Target, a DUF943 family protein from Enterobacterales (possibly one domain of it): MKIIAVYSDGSYADVLVKNFPLTDNSKIKWWQKNIPMMKKRFNVPEPSENGVFHVSFWNFDDGYKPAGKEDLLCFNQMKSEVRCVEKKKLMEVKKNKNGEVSILTDDAYVLSKKSTFIKRE
Starting binder, a 72-residue minibinder: MEEMYEEIKWYLGLMGLDKELQREILAYFRRNPRLGERFYQAFENMEGEELLEIRSRTIEAVEAERQARRRR

The two are predicted to dock like this:
């Protein structure tokens, strides 16, 4: 697993990764173990005044592509016209204004009172 | 030393725990300063497994204290 780049804009961050963990359990464990590293190296998450944040993890499978015709995720922070990736989201970690922390993969997980992520049905 | 507890408080806020549990965990670290220091050092040194271990242990201890109070 390798972090290619981190693009943040206030309380929203996009993290480009290669070889991200495959199972939901391993994805959730990766986030929990790596919160200190993400904070110290990238200042992510950076909660808003209301405590809200979003951190999205995207598969950097095929590298950067030019902006244009397709529905791509593009990063205006780059100087190049080759500044977009396919919208292959692997995981999103968010905290809402009520303080609820959740992780979205193909399934949704909510952080319980005992600090474990439980699948929302 | 106040800086240490402010960073711990920030991290606990990411956990989505109810605010009373967060306050009790902080109070537990103040009563058990060696454990609180271990937690802070784990965060500072990016030792994610140690951080999670101490968090889980502390939550269990706080929940046990809550139950003991309810059974009186």
């Amino acid at each position: 697993m390798k972090i290619i780049a981190v693009y943040s804009d206030g309380s929203y961050a996009d993290v480009l990764v290669k070889n991200f963990p495959l199972t939901d359990n391993s994805k959730i464990k990766w986030w929990q173990k790596n919160i200190p590293m993400m904070k110290k190296r990238f200042n992510v998450p950076e909660p808003s005044e209301n405590g809200v944040f979003h951190v999205s993890f995207w598969n950097f499978d095929d590298g950067y592509k030019p902006a244009g015709k397709e529905d791509l995720l593009c990063f205006n922070q780059m100087k190049s016209e080759v500044r977009c990736v396919e919208k292959k989201k692997l995981m999103e970690v968010k905290k809402n204004k009520n303080g609820e922390v959740s992780i979205l993969t193909d399934d949704a997980y909510v952080l319980s009172k005992k600090s474990t992520f439980i699948k929302r049905e | 030393m106040e800086e240490m507890y402010e960073e711990i408080k920030w991290y606990l806020g990411l956990m989505g725990l109810d605010k009373e549990l967060q306050r009790e965990i902080l109070a537990y670290f103040r009563r058990n300063p060696r454990l609180g220091e271990r937690f802070y050092q784990a965060f500072e040194n990016m030792e994610g497994e140690e951080l999670l271990e101490i968090r889980s242990r502390t939550i269990e201890a706080v929940e046990a204290e809550r139950q003991a109070r309810r059974r009186r």

Structure-based predictions supply every structure and binding effect described here; none of them was measured. Each variant is built on the running best, which changes only when a variant is predicted to beat it.

The target site mixes grease with positive charge. One helix offers Q32, K33, I35, P36, M37, K39 and K40; P45 and K113 sit in loops, and F53, K95 and S115 in strands. The starting binder meets it mainly through helices 1 and 4. In helix 1, W10 lies against K39, Y11 against I35, and L14 against P45 and F53, while the backbone of G13 hydrogen-bonds to K95. L17, in the loop that follows, rests on K113 and S115. In helix 3, F43 covers P36, K39 and K40, and E44 forms a salt bridge with K40. M46, in the next loop, touches P36, M37 and K40. In helix 4, E49 pairs with K33, L51 meets P36, L52 meets Q32 and K33, and R55 hydrogen-bonds to S115.

The first variant is L17I/L21Y/G48A, and it is expected to reduce affinity. In the running best, L17 rests on K113 and S115, L21 in helix 2 grazes K113, and G48 at the start of helix 4 lies close to K33. The model finds no placement of the variant it can trust, so the new contacts cannot be read. Added bulk at G48 may contribute, but the three swaps are not separated.

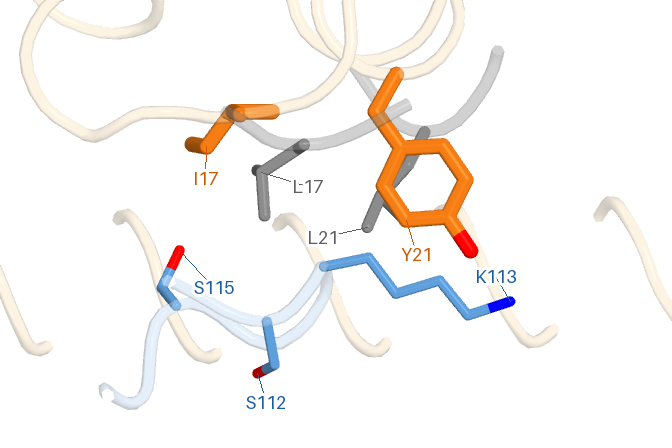
L17I and L21Y near target residues S112, K113 and S115, with the old side chains gray, the new ones orange and the target blue. Dashes in these pictures mark polar contacts in a single prediction; only those that persist from model to model count as bonds in the text.

Next comes F43M/M46V/E49Y, for which the modelled interface deteriorates. F43 and M46 cover P36 and K40 between them, and E49 holds a salt bridge with K33. The variant's pose is again uncertain. Y49 carries no negative charge to pair with K33, which probably hurts, though the other two swaps may share the blame.

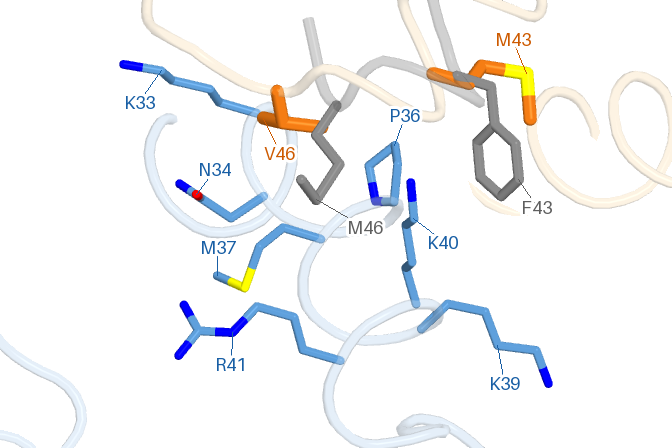
F43M and M46V beside target residues P36, M37, K39 and K40.

The variant L17K/L21M/L51I is predicted to be deleterious. L17 sits by K113 and S115, L21 is near K113, and L51 lies on P36. No reliable pose emerges to show what replaces these contacts. K17 would bring a positive charge towards K113, a likely source of repulsion.

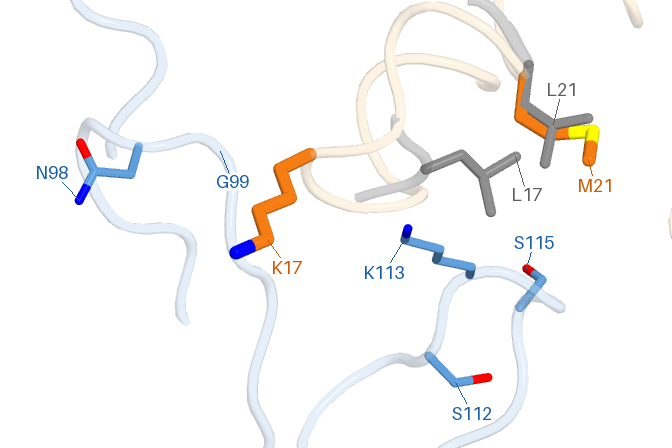
L17K and L21M, laid onto the earlier design's pose, near target residues K113 and S115.

With W10Q/G48D, predicted binding is reduced. W10 lies against K39 and G48 is close to K33, but the variant's own contacts are unresolved. An acid near K33 sounds attractive on charge alone, so the contacts do not explain the result. One possibility is that D48, larger than glycine, fits poorly.

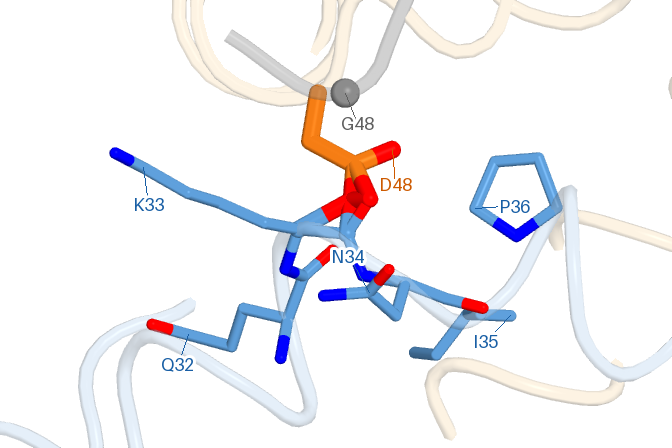
G48D near target residues Q32, K33 and P36.

L14K/L17I/L52A is expected to reduce affinity. L14 fills a greasy spot by P45 and F53, L17 touches K113 and S115, and L52 covers Q32 and K33. The model cannot place the variant with confidence. K14 would set a charge against nonpolar P45 and F53, a plausible penalty, although the trial does not isolate it.

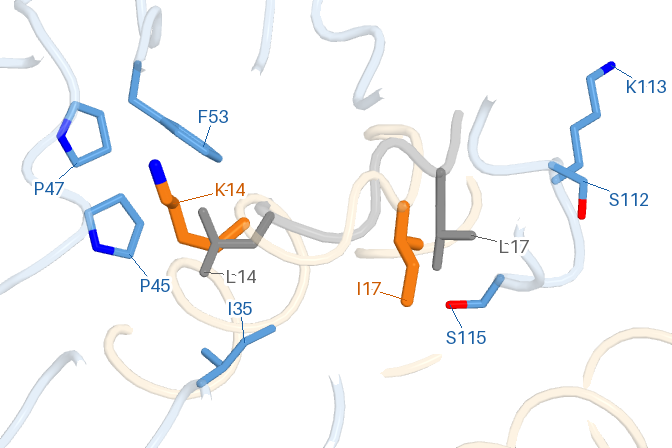
L14K and L17I, laid onto the earlier design's pose, near target residues P45, F53, K113 and S115.

L17V/F43Y follows, and the modelled interface improves by a large margin. Both swaps carry forward. Taken alone, the swapped positions touch less: V17 keeps S115 but not K113, and Y43 keeps P36 but not K39 or K40. Gains appear elsewhere. The side chain of Y11 hydrogen-bonds to the backbone of Q32 and also reaches P36, and the backbone of L14 hydrogen-bonds to W31. In exchange, the G13 bond to K95 goes, as do the contacts of L51 with P36 and L52 with Q32. The benefit may come from this rearrangement, and it belongs to the pair.

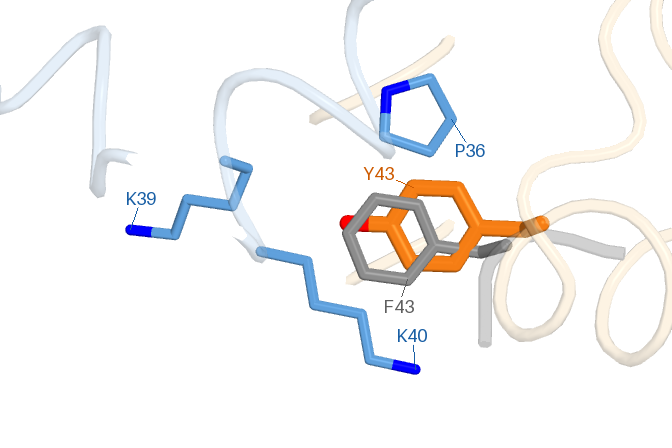
F43Y beside target residues P36, K39 and K40.

On that new running best, W10E/M15E/D18E is predicted to be beneficial, and all three swaps are kept. W10 had covered I35, K39 and P45, whereas E10 only grazes K39. M15 had lain on Q32, with a backbone hydrogen bond there; E15 now rests on I35. D18 had touched K114, and E18 has no steady contact. The binder shifts: E7 gains a salt bridge with K40, G13 regains its backbone bond to K95, and L14 reaches K39. Y11 loses its bond to Q32 and its contact with P36, and L14 its bond to W31. Two extra negative charges probably suit so lysine-rich a surface, though no single swap can be credited.

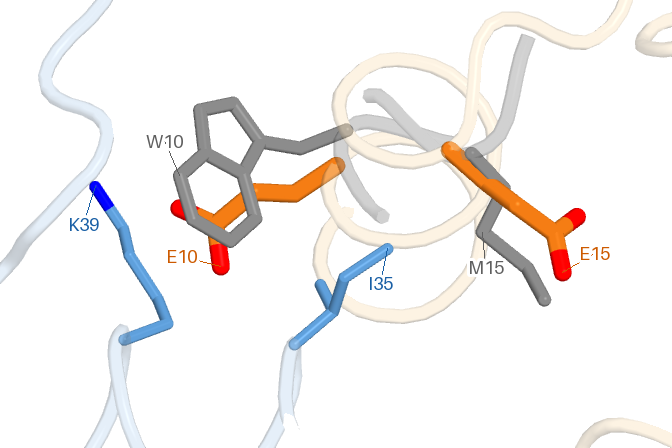
W10E and M15E, with the old binder laid onto the new pose, near target residues I35 and K39.

The variant E15R/Y43F/M46E is expected to reduce affinity greatly. Before the swaps, E15 rests on I35, Y43 on P36 and K40, and M46 on P36, M37, K40 and R41. Afterwards the pose cannot be trusted. R15 replaces a negative charge with a positive one facing a basic surface, a likely but unisolated cause.

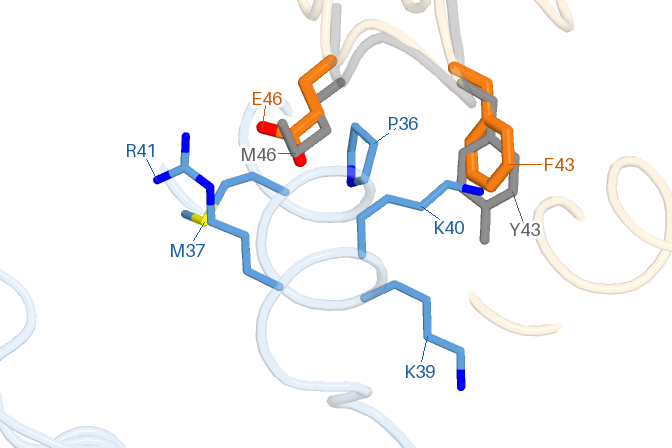
Y43F and M46E, laid onto the earlier design's pose, beside target residues P36, M37, K40 and R41.

E44M is a single swap, and its predicted binding is reduced. E44 holds a salt bridge with K40; M44 has no charge and only skims that lysine. The neighbouring salt bridge from E7 to K40 disappears too. Here the effect does belong to one position, and losing charge pairing at K40 is the natural inference.

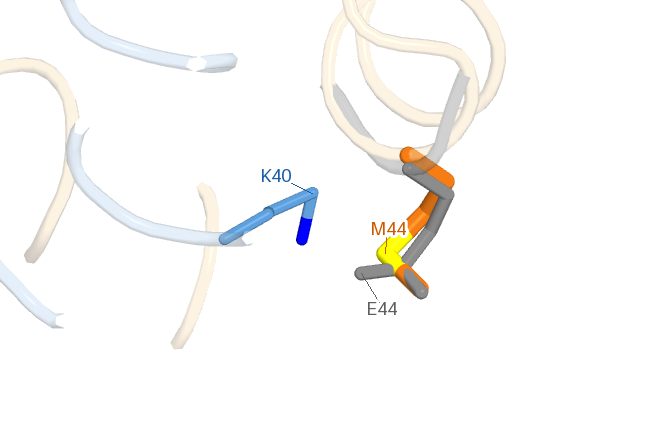
E44M beside target residue K40.

I59Q, near the far end of helix 4, is predicted to be beneficial, and Q59 joins the running best. I59 makes only slight contact with S115. The Q59 side chain hydrogen-bonds to the backbone of K113, a polar partner isoleucine's side chain cannot engage. As a lone swap, it earns the credit itself.

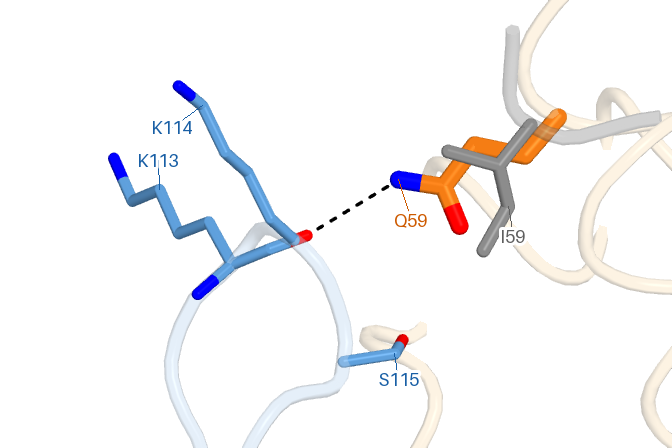
I59Q near target residues K113, K114 and S115.

For E10D/E15W, the modelled interface deteriorates. D10 loses the light touch E10 had on K39. W15 gains surface, spreading from I35 to Q32, L111 and S115, while M46 lets go of P36. More contact has not meant a better prediction. Losing the negative charge at position 15 may matter, but the contacts do not settle it.

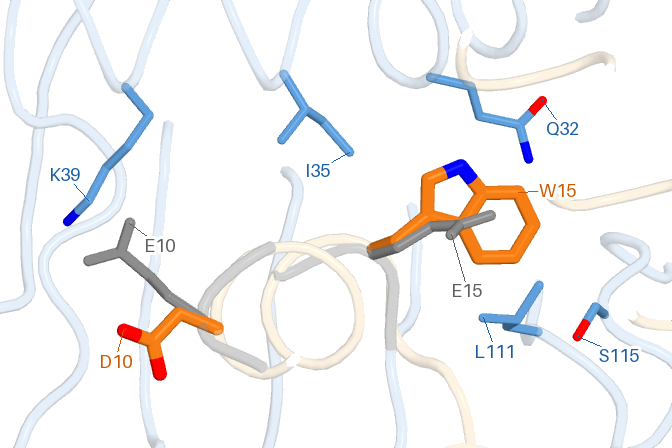
E10D and E15W near target residues Q32, I35, K39, L111 and S115.

L14A/Y43W is predicted to be strongly deleterious. L14 now lies against I35, K39, P45 and P47, and Y43 against P36 and K40; the variant has no dependable pose. A14 is too small to fill the space of a leucine, which probably costs nonpolar contact, but W43 may also be at fault.

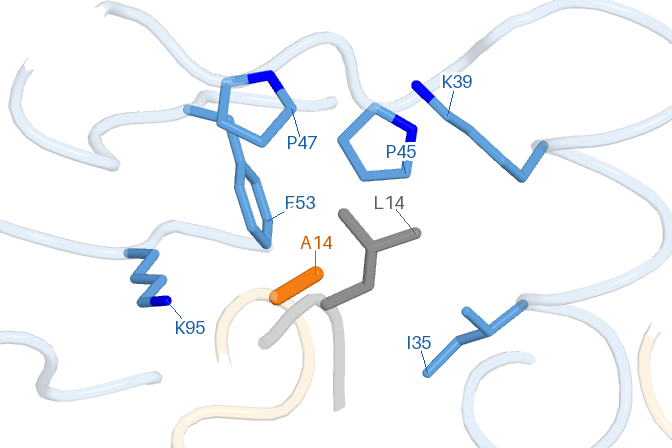
L14A, laid onto the earlier design's pose, near target residues I35, K39, P45 and P47.

L52Y, alone, leaves predicted binding essentially unchanged, so L52 stays. The leucine covers Q32 and K33, while the Y52 side chain hydrogen-bonds to the backbone of S115 instead. The new polar contact seems to make up for the lost packing without surpassing it.

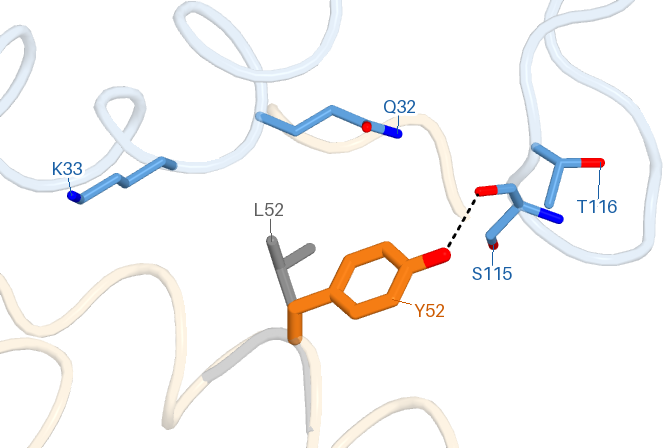
L52Y near target residues Q32, K33 and S115.

E15L/G16L/L51A is expected to reduce affinity sharply. L15 and L16 make only light contacts, and A51 no longer reaches P36. E10 gains a salt bridge with K39, V17 meets L111 and E44 rests on K40, yet E7 loses its salt bridge with K40, L14 leaves P47 and M46 leaves P36. The smaller A51 plausibly explains the lost P36 contact, but not the whole result.

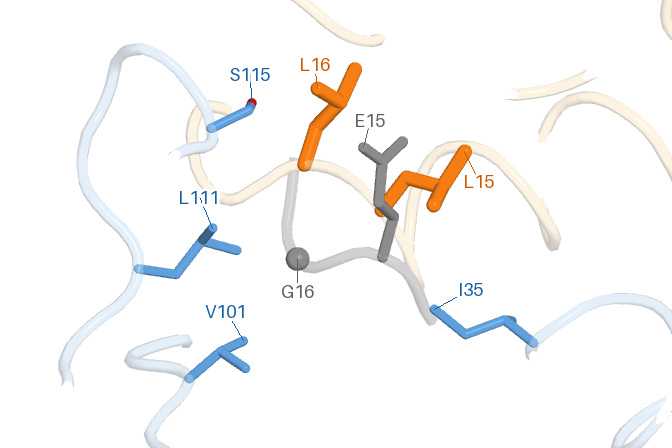
E15L and G16L near target residues I35, V101, L111 and S115.

With Y11F/L52R, predicted binding is greatly reduced. Y11 lies on I35 and L52 on Q32 and K33, and the variant's placement is unclear. R52 would put a positive charge near K33, so repulsion is a reasonable guess; the contribution of Y11F is unknown.

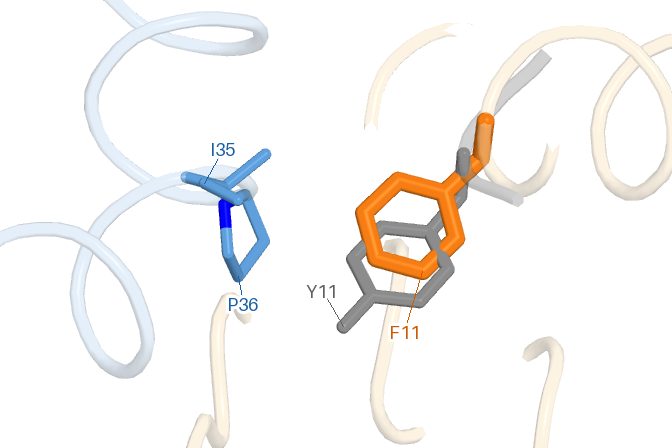
Y11F, laid onto the earlier design's pose, near target residues I35 and P36.

G48I is tested alone, and the modelled interface deteriorates markedly. G48 skirts K33 and P36 with no side chain beyond hydrogen. The model offers no firm pose for I48, but the bulk is the only thing added, so crowding is the likely reason.

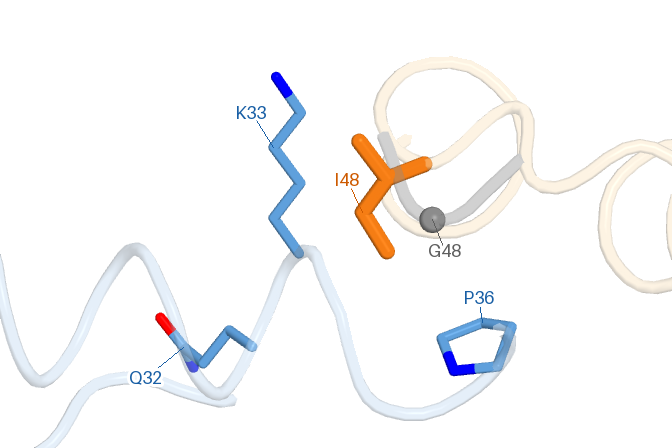
G48I beside target residues Q32, K33 and P36.

The variant E15N/G48Y/L52M is predicted to be highly deleterious. It alters the contacts of E15 with I35, G48 with K33 and P36, and L52 with Q32 and K33, and leaves no pose worth reading. Y48 again adds bulk in place of glycine, the likeliest problem among three unseparated swaps.

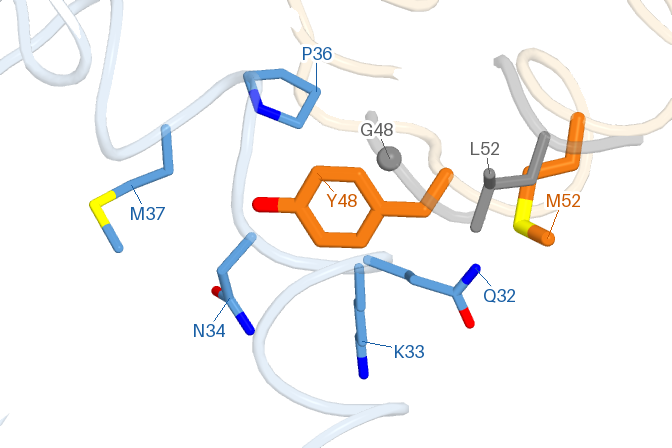
G48Y and L52M near target residues Q32, K33, P36 and M37.

Last is L14Y/G16H, which is expected to reduce affinity by a wide margin. L14 lies among I35, K39, P45 and P47, and G16 passes near G99, V101 and L111. The variant's pose is unresolved. Both new side chains are larger than the old, so a poorer fit is plausible at either position.

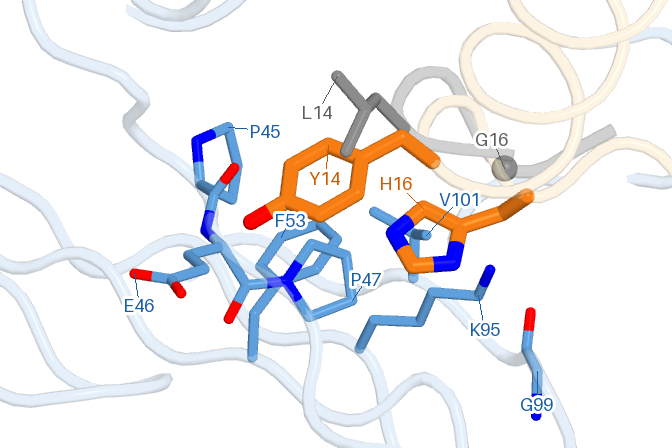
L14Y and G16H, laid onto the earlier design's pose, near target residues P45, P47, G99 and V101.

The overall best is therefore the running best after I59Q, carrying W10E, M15E, L17V, D18E, F43Y and I59Q, and its predicted binding is far better than the starting binder's: MEEMYEEIKEYLGLEGVEKELQREILAYFRRNPRLGERFYQAYENMEGEELLEIRSRTQEAVEAERQARRRR

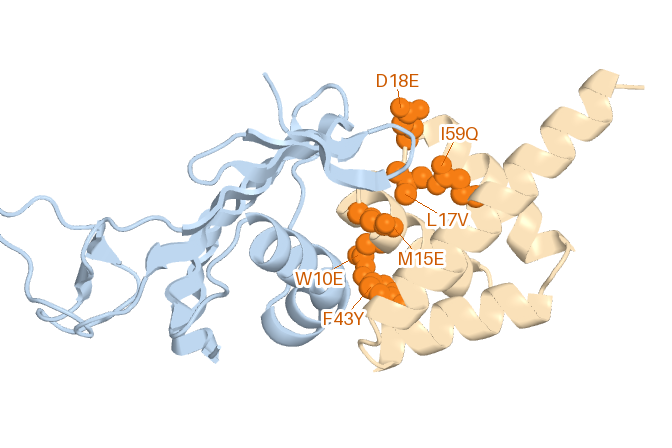
The whole final complex, with the target pale blue, the binder pale orange and the side chains that differ from the start shown as orange spheres.

The predictions favor a binder that answers both halves of this site. Against the lysines they favor acids: E44 and E7 pair with K40, and E49 with K33. The E44M swap supports this directly; the case for E49 rests on a combined variant. Acids at 10 and 15 arrived in a winning trio, and every later change at either position lost, always in company.

Against the nonpolar patch they favor leucine at 14, where lysine, alanine and tyrosine all sat in losing combinations, along with L51 and M46 over P36. Y11 covers I35, and Y43 covers P36 and K40, though the value of their hydroxyls is not isolated. Position 52 is more tolerant: tyrosine matches leucine, while alanine, arginine and methionine appeared only in losing groups. V17 came in with Y43 and shares its credit.

At the edge, a side chain that can hydrogen-bond to the target's backbone pays, as Q59 does at K113. Glycine is best left at 48, where alanine, aspartate, isoleucine and tyrosine all fared worse, isoleucine on its own. The predictions also advise against placing positive charge near the lysines, and against counting added contact as added affinity, as W15 shows.